Student: The target is a DUF3224 domain-containing protein: MKNFLITFLLTLFAVSSMASDHKKSSITFTERQPSAKMEITSVQLKKGGGIIMAEGTMGEYGRVYTTFELTADSGRAGGLVTGEGRGFGPDGYFGYASFSGVYHREGTTFTMYTLVRLDDGTQNLDKIIFDGFTRTLTHDVHIVR

The starting minibinder is: SKVEEIEDKLLGLAKQLIDDEDDLKKALKEIKEYAKEAKAKDTIDAAKEFVFKVFEVLEKYAN

Backbone model:
């Protein structure tokens, strides 16, 4: 059961890629925009977890600031993640999103799967990979339909 | 709570994925029942298991 979400999400990424070419799956994920690379700007440690802040540019969202709060499960190999995002465009655009999901850690690498609710009410599934040693973070954004 | 935030987003995801009204009603009911169980246990482990169970529900009803 614990590996189902990770296997399910990895399978969904593969199925989404194949579904455009070969077969229909019960759930379809479409890449919304190219992967975004962001930099971790702050790490605040807490008992049983931590808060990670990141910054970068994300296509249509402009300059994006994100905060992720991680809360470890009993085994500390994974847990829950929640977060917030704000986007700022040069033309006065302002956007916001909230994130909720799960993460798994292997070594210094964290893989997070978040459900994102955007300010227009649409939902994305983000796969977020960050490495605590290199201080880098990558968003893979998919619209769920 | 974290379960409530995840529940809200998962309910929204179900509405995006499930076109059949009867299937949607069934899925929403099952998700809410799993959320109640996770809230009662009130542990991070239970909350993670709730997420896994909901993806199984979505797989069952999504078309």
């Amino acid at each position: 059961m614990k590996n189902f979400l990770i296997t399910f999400l990895l399978t969904l990424f593969a199925v989404s890629s194949m579904a455009s070419d070969h077969k229909k799956s019960s759930i379809t994920f479409t890449e919304r925009q190219p992967s975004a690379k962001m930099e971790i700007t702050s790490v605040q440690l807490k008992k049983g977890g931590g808060i990670i802040m990141a910054e970068g540019t994300m296509g249509e969202y402009g300059r994006v600031y994100t905060t992720f709060e991680l809360t470890a499960d009993s085994g500390r190999a994974g847990g829950l993640v929640t977060g917030e995002g704000r986007g700022f465009g040069p033309d006065g655009y302002f956007g916001y999103a909230s994130f909720s999901g799960v993460y798994h850690r292997e070594g210094t690498t964290f893989t997070m799967y978040t459900l994102v609710r955007l300010d227009d009410g649409t939902q994305n599934l983000d796969k977020i990979i960050f490495d605590g040693f290199t201080r880098t973070l990558t968003h893979d954004v998919h619209i769920v339909r | 709570s974290k379960v409530e935030e995840i529940e809200d987003k998962l309910l929204g995801l179900a509405k995006q994925l499930i076109d059949d009204e009867d299937d949607l009603k069934k899925a929403l009911k099952e998700i809410k029942e799993y959320a109640k169980e996770a809230k009662a246990k009130d542990t991070i482990d239970a909350a993670k298991e709730f997420v896994f169970k909901v993806f199984e529900v979505l797989e069952k009803y999504a078309n």

Tutor: Binding is judged here from predicted interfaces, so structures and outcomes alike are computed, not measured.

Student: What does L10K/F52M do to the binder?

Tutor: It is expected to hurt greatly. L10, on helix 1, originally rests against target L115, while F52, on helix 3, has no steady partner. The variant cannot be placed reliably on the target. A charge beside leucine may be costly, but the edits aren't separated.

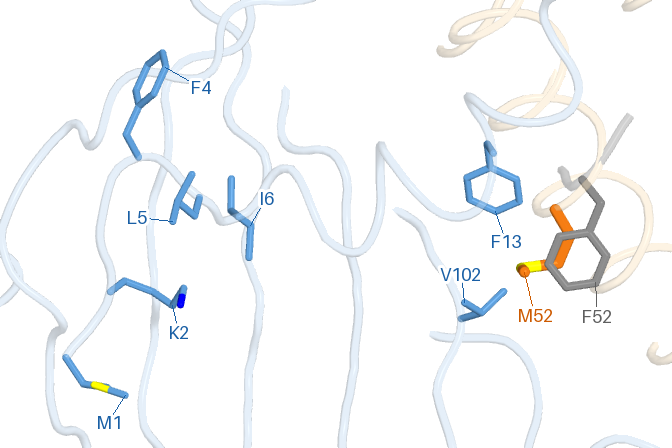
F52M near target F4 and V102, with the old side chain gray, the new one orange and target residues blue. In every panel, a dashed line is a polar contact in that particular model; only those that persist from model to model count as bonds in the text.

Student: And K9D, on helix 1?

Tutor: That is expected to hurt. K9 lies along target S98, F99, S100, L115 and R117, hydrogen-bonding to both serines. With aspartate, no dependable pose emerges; the short, negative side chain probably cannot replace those contacts.

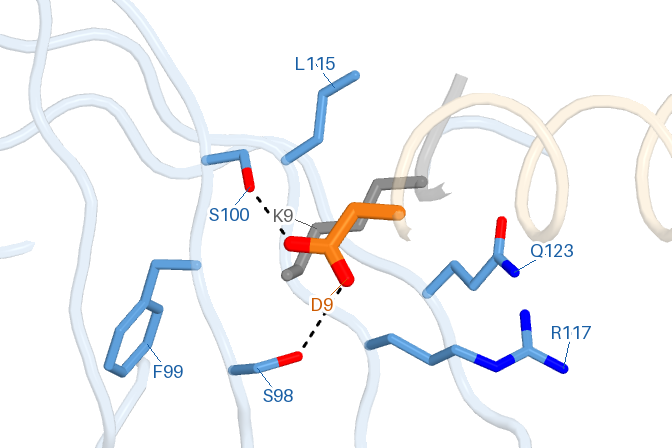
K9D beside target S98, S100 and R117.

Student: What about I6L, on the same helix?

Tutor: This edit is expected to help, and it enters the parent sequence. Leucine keeps isoleucine's contact with target L80 and adds S100, perhaps because branching farther from the backbone fits these strands better. The binder's C-terminal backbone also gains hydrogen bonds to target S26.

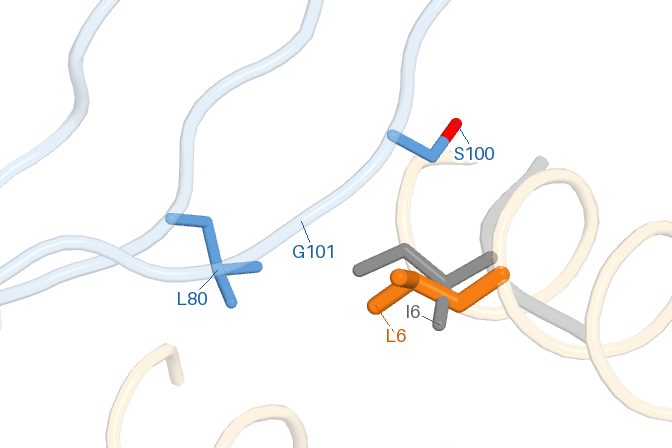
I6L with target L80, S100 and G101.

Student: How does F52Y fare?

Tutor: It is expected to help greatly and is carried forward. In the parent sequence, the ring touches target F8; tyrosine meets target V102 instead, and the pose shifts. Binder L6 trades target L80 for G101, and binder Q16 moves a hydrogen bond from the backbone of target V144 to Q123. The benefit may come from this broader reseating.

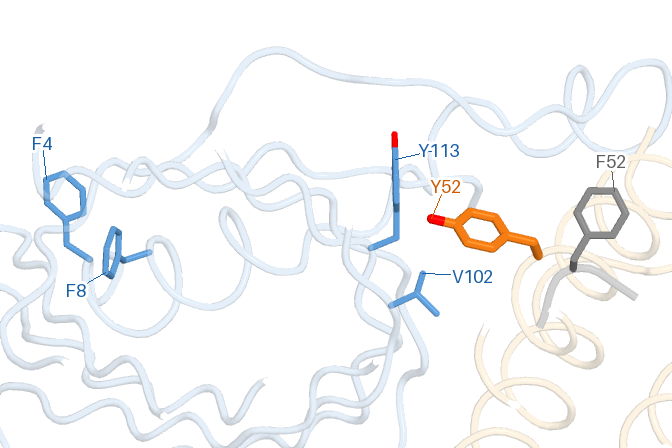
F52Y with target F8, V102 and Y113.

Student: What happens with L17Q, on helix 1?

Tutor: The variant is expected to hurt. Leucine lies against target F29, whereas glutamine touches target V144, and binder F55 loses target L125. A polar amide probably suits these hydrophobic loop residues less well.

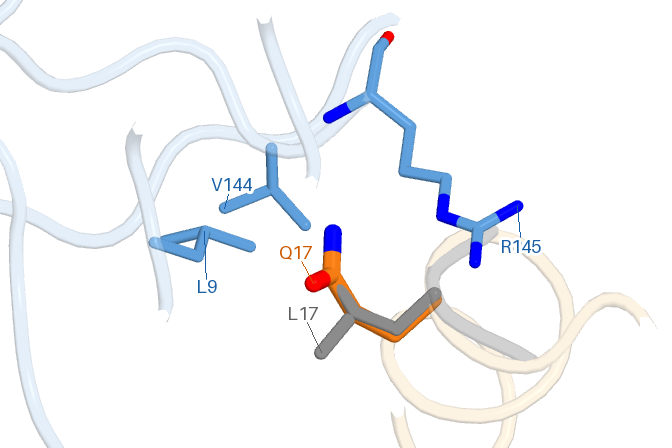
L17Q near target V144 and R145, with the old binder overlaid on the new pose.

Student: And L10M/Y52W?

Tutor: Together they are expected to hurt badly. Position 10 still meets target L115 and position 52 still meets target V102, while binder L6 loses target G101 and binder I44 gains target G79. These small changes don't explain the size of the setback or identify the responsible edit.

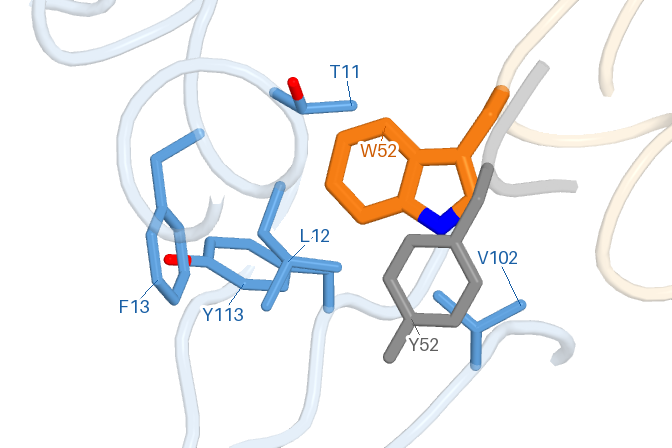
Y52W near target V102 and Y113.

Student: What does F55I do on helix 3?

Tutor: It is expected to hurt. Phenylalanine spans target Y113 and L125, but isoleucine keeps only L125. The ring's reach and flat face seem better suited to covering both.

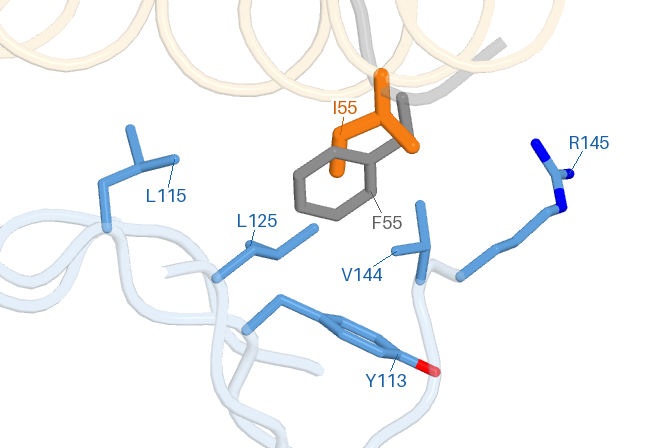
F55I beside target Y113 and L125.

Student: How about K9R/L28E?

Tutor: The pair is expected to help, so both join the parent sequence. Lysine hydrogen-bonds to target S98 and S100; arginine bonds to S98 and to the target backbone at S98 and L115. Its guanidinium group offers several donors, which may outweigh the positive charge of nearby target R117. Position 28, on helix 2, has no lasting target contact before or after, though its contribution cannot be separated.

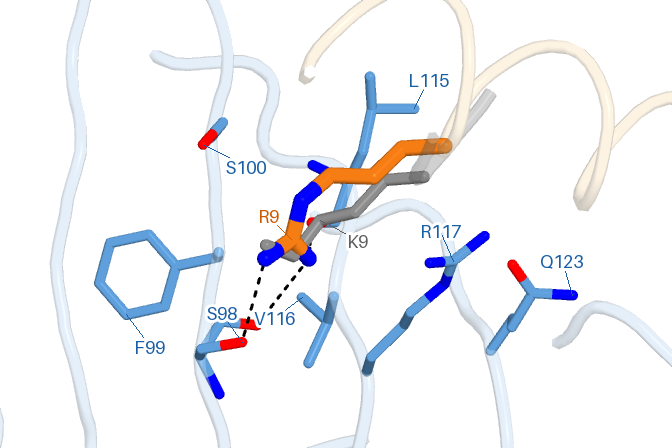
K9R among target S98, L115 and R117.

Student: What comes of E5L, on helix 1?

Tutor: This one is expected to hurt. Glutamate's hydrogen bond to target S100 gives way to simple packing. The binder also loses backbone hydrogen bonds to target R117 and Q123, and its R9 leaves target F99. A polar partner for the serine may keep the helix aligned.

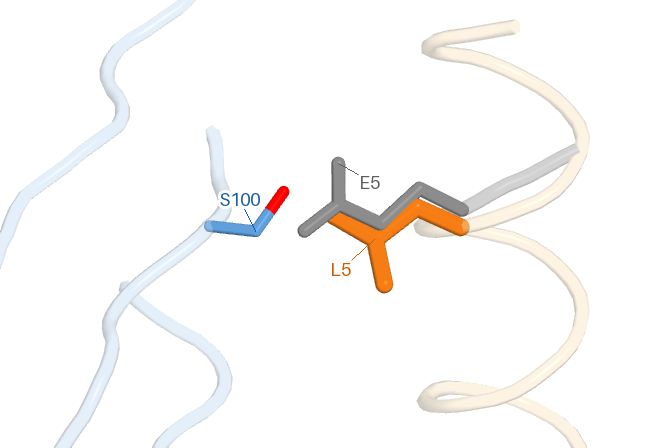
E5L next to target S100.

Student: And E59Q, on helix 3?

Tutor: It is expected to make little difference, so the parent sequence stays. Glutamate only grazes target S25 and S26. The neutral glutamine settles against target I27, without evident benefit.

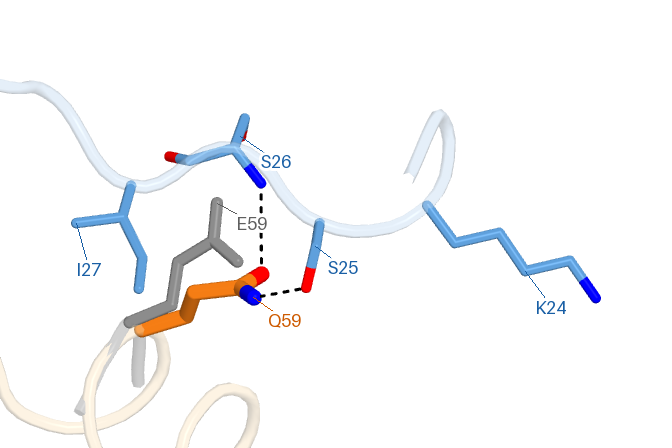
E59Q near target S25, S26 and I27.

Student: What about Y52F?

Tutor: Removing the hydroxyl is expected to hurt. Both rings contact target V102, so the contacts don't explain the difference. The result agrees with the earlier preference for tyrosine, although its hydroxyl shows no hydrogen bond to the target.

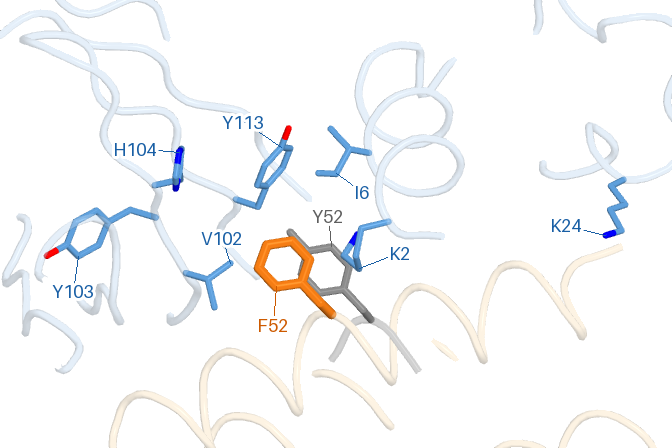
Y52F with target V102, H104 and Y113.

Student: How does R9F/I44V turn out?

Tutor: It is expected to hurt severely. Phenylalanine lies against target S100, L115, V116 and R117, but cannot make arginine's hydrogen bonds. On helix 3, the smaller valine keeps target D73 and L80 but loses T71. Either loss could matter.

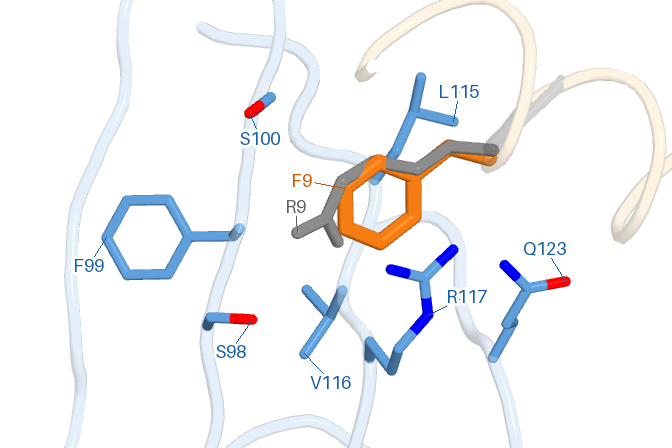
R9F among target S100, L115, V116 and R117.

Student: And R9M alone?

Tutor: That too is expected to hurt greatly. Methionine touches target L115 and R117, but the hydrogen bonds to target S98 and L115 disappear. Those bonds appear to be worth much more than relief from the neighboring like charge.

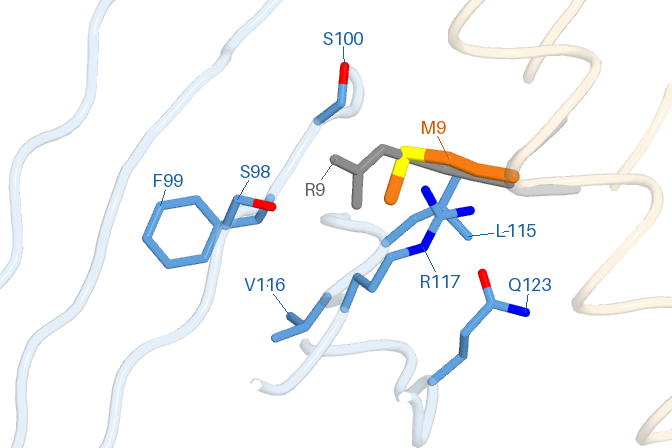
R9M beside target S98, L115 and R117.

Student: What does E56L/E59S do on helix 3?

Tutor: This variant is expected to hurt a great deal. E56 brushes target K23, whereas leucine finds no steady partner. Serine rests against target S26, which E59 only skims, and binder G12 loses its backbone hydrogen bond to target Q123. Losing an acid near lysine might contribute, but the contacts don't account for so large an effect.

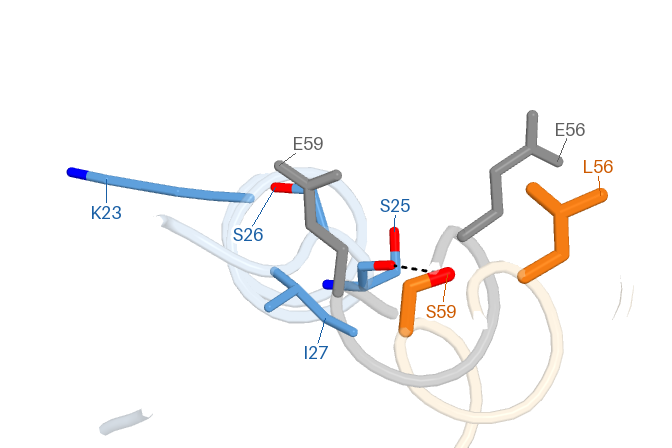
E56L/E59S near target K23 and S26.

Student: And E56D/E59R?

Tutor: These are expected neither to help nor to hurt, and aren't kept. Aspartate has no stable target contact, while arginine reaches target I27. Since the light touch on target K23 goes here too, that contact seems dispensable. Keeping position 56 acidic may matter, but neither pair isolates it.

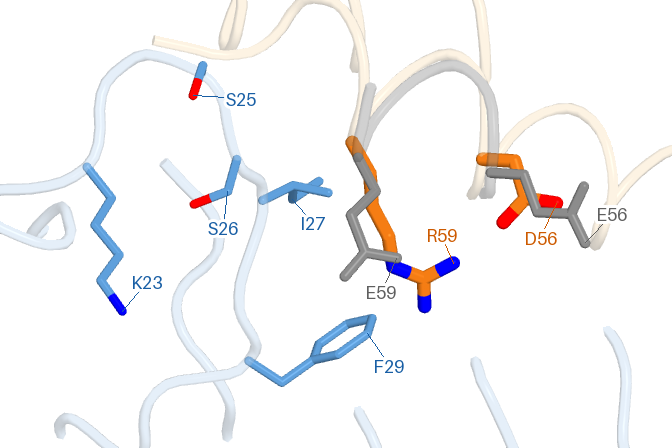
E56D/E59R near target K23 and I27.

Student: What happens with L6I/R9L?

Tutor: The combination is expected to hurt heavily. L6 sits against target S100, whereas isoleucine only skims the surface. Leucine at position 9 touches target L115 and R117 without arginine's hydrogen bonds, and the binder's backbone bonds to target R117 and Q123 vanish. Earlier single edits suggest both changes could contribute.

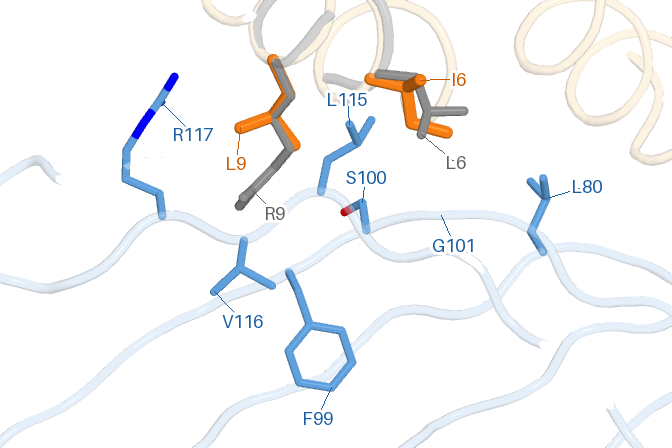
L6I/R9L with target L80, S100, L115 and R117.

Student: Which design comes out best overall?

Tutor: The one carrying I6L/K9R/L28E/F52Y, predicted to bind far better than the start: SKVEELEDRLLGLAKQLIDDEDDLKKAEKEIKEYAKEAKAKDTIDAAKEFVYKVFEVLEKYAN

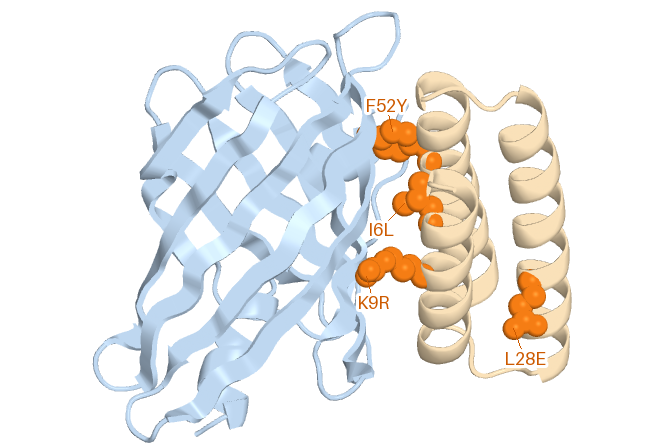
The final complex, with the target pale blue, the binder pale orange and side chains that differ from the start as orange spheres.

Student: So what does this target want from a binder?

Tutor: The predictions favor helices 1 and 3 laid against its strands and neighboring loops. On helix 1, they favor arginine at 9, bonding to the target backbone at S98 and L115, glutamate at 5 and leucine at 6 against target S100, and leucine at 17 against target F29. On helix 3, they favor tyrosine at 52 over target V102 and phenylalanine at 55 across target Y113 and L125.

Binder L10 and I44 add packing, but are never edited alone. Binder D8 and K48 form salt bridges with target R117 and D73, respectively, and binder Q16 and D45 add hydrogen bonds, though no variant tests these four. Position 59 looks tolerant of glutamine and perhaps arginine.

The predictions argue against acidic or hydrophobic residues at 9, leucine at 5, glutamine at 17, and giving up the hydroxyl at 52 or the ring at 55. They also disfavor the pairs L10K/F52M, L10M/Y52W and E56L/E59S.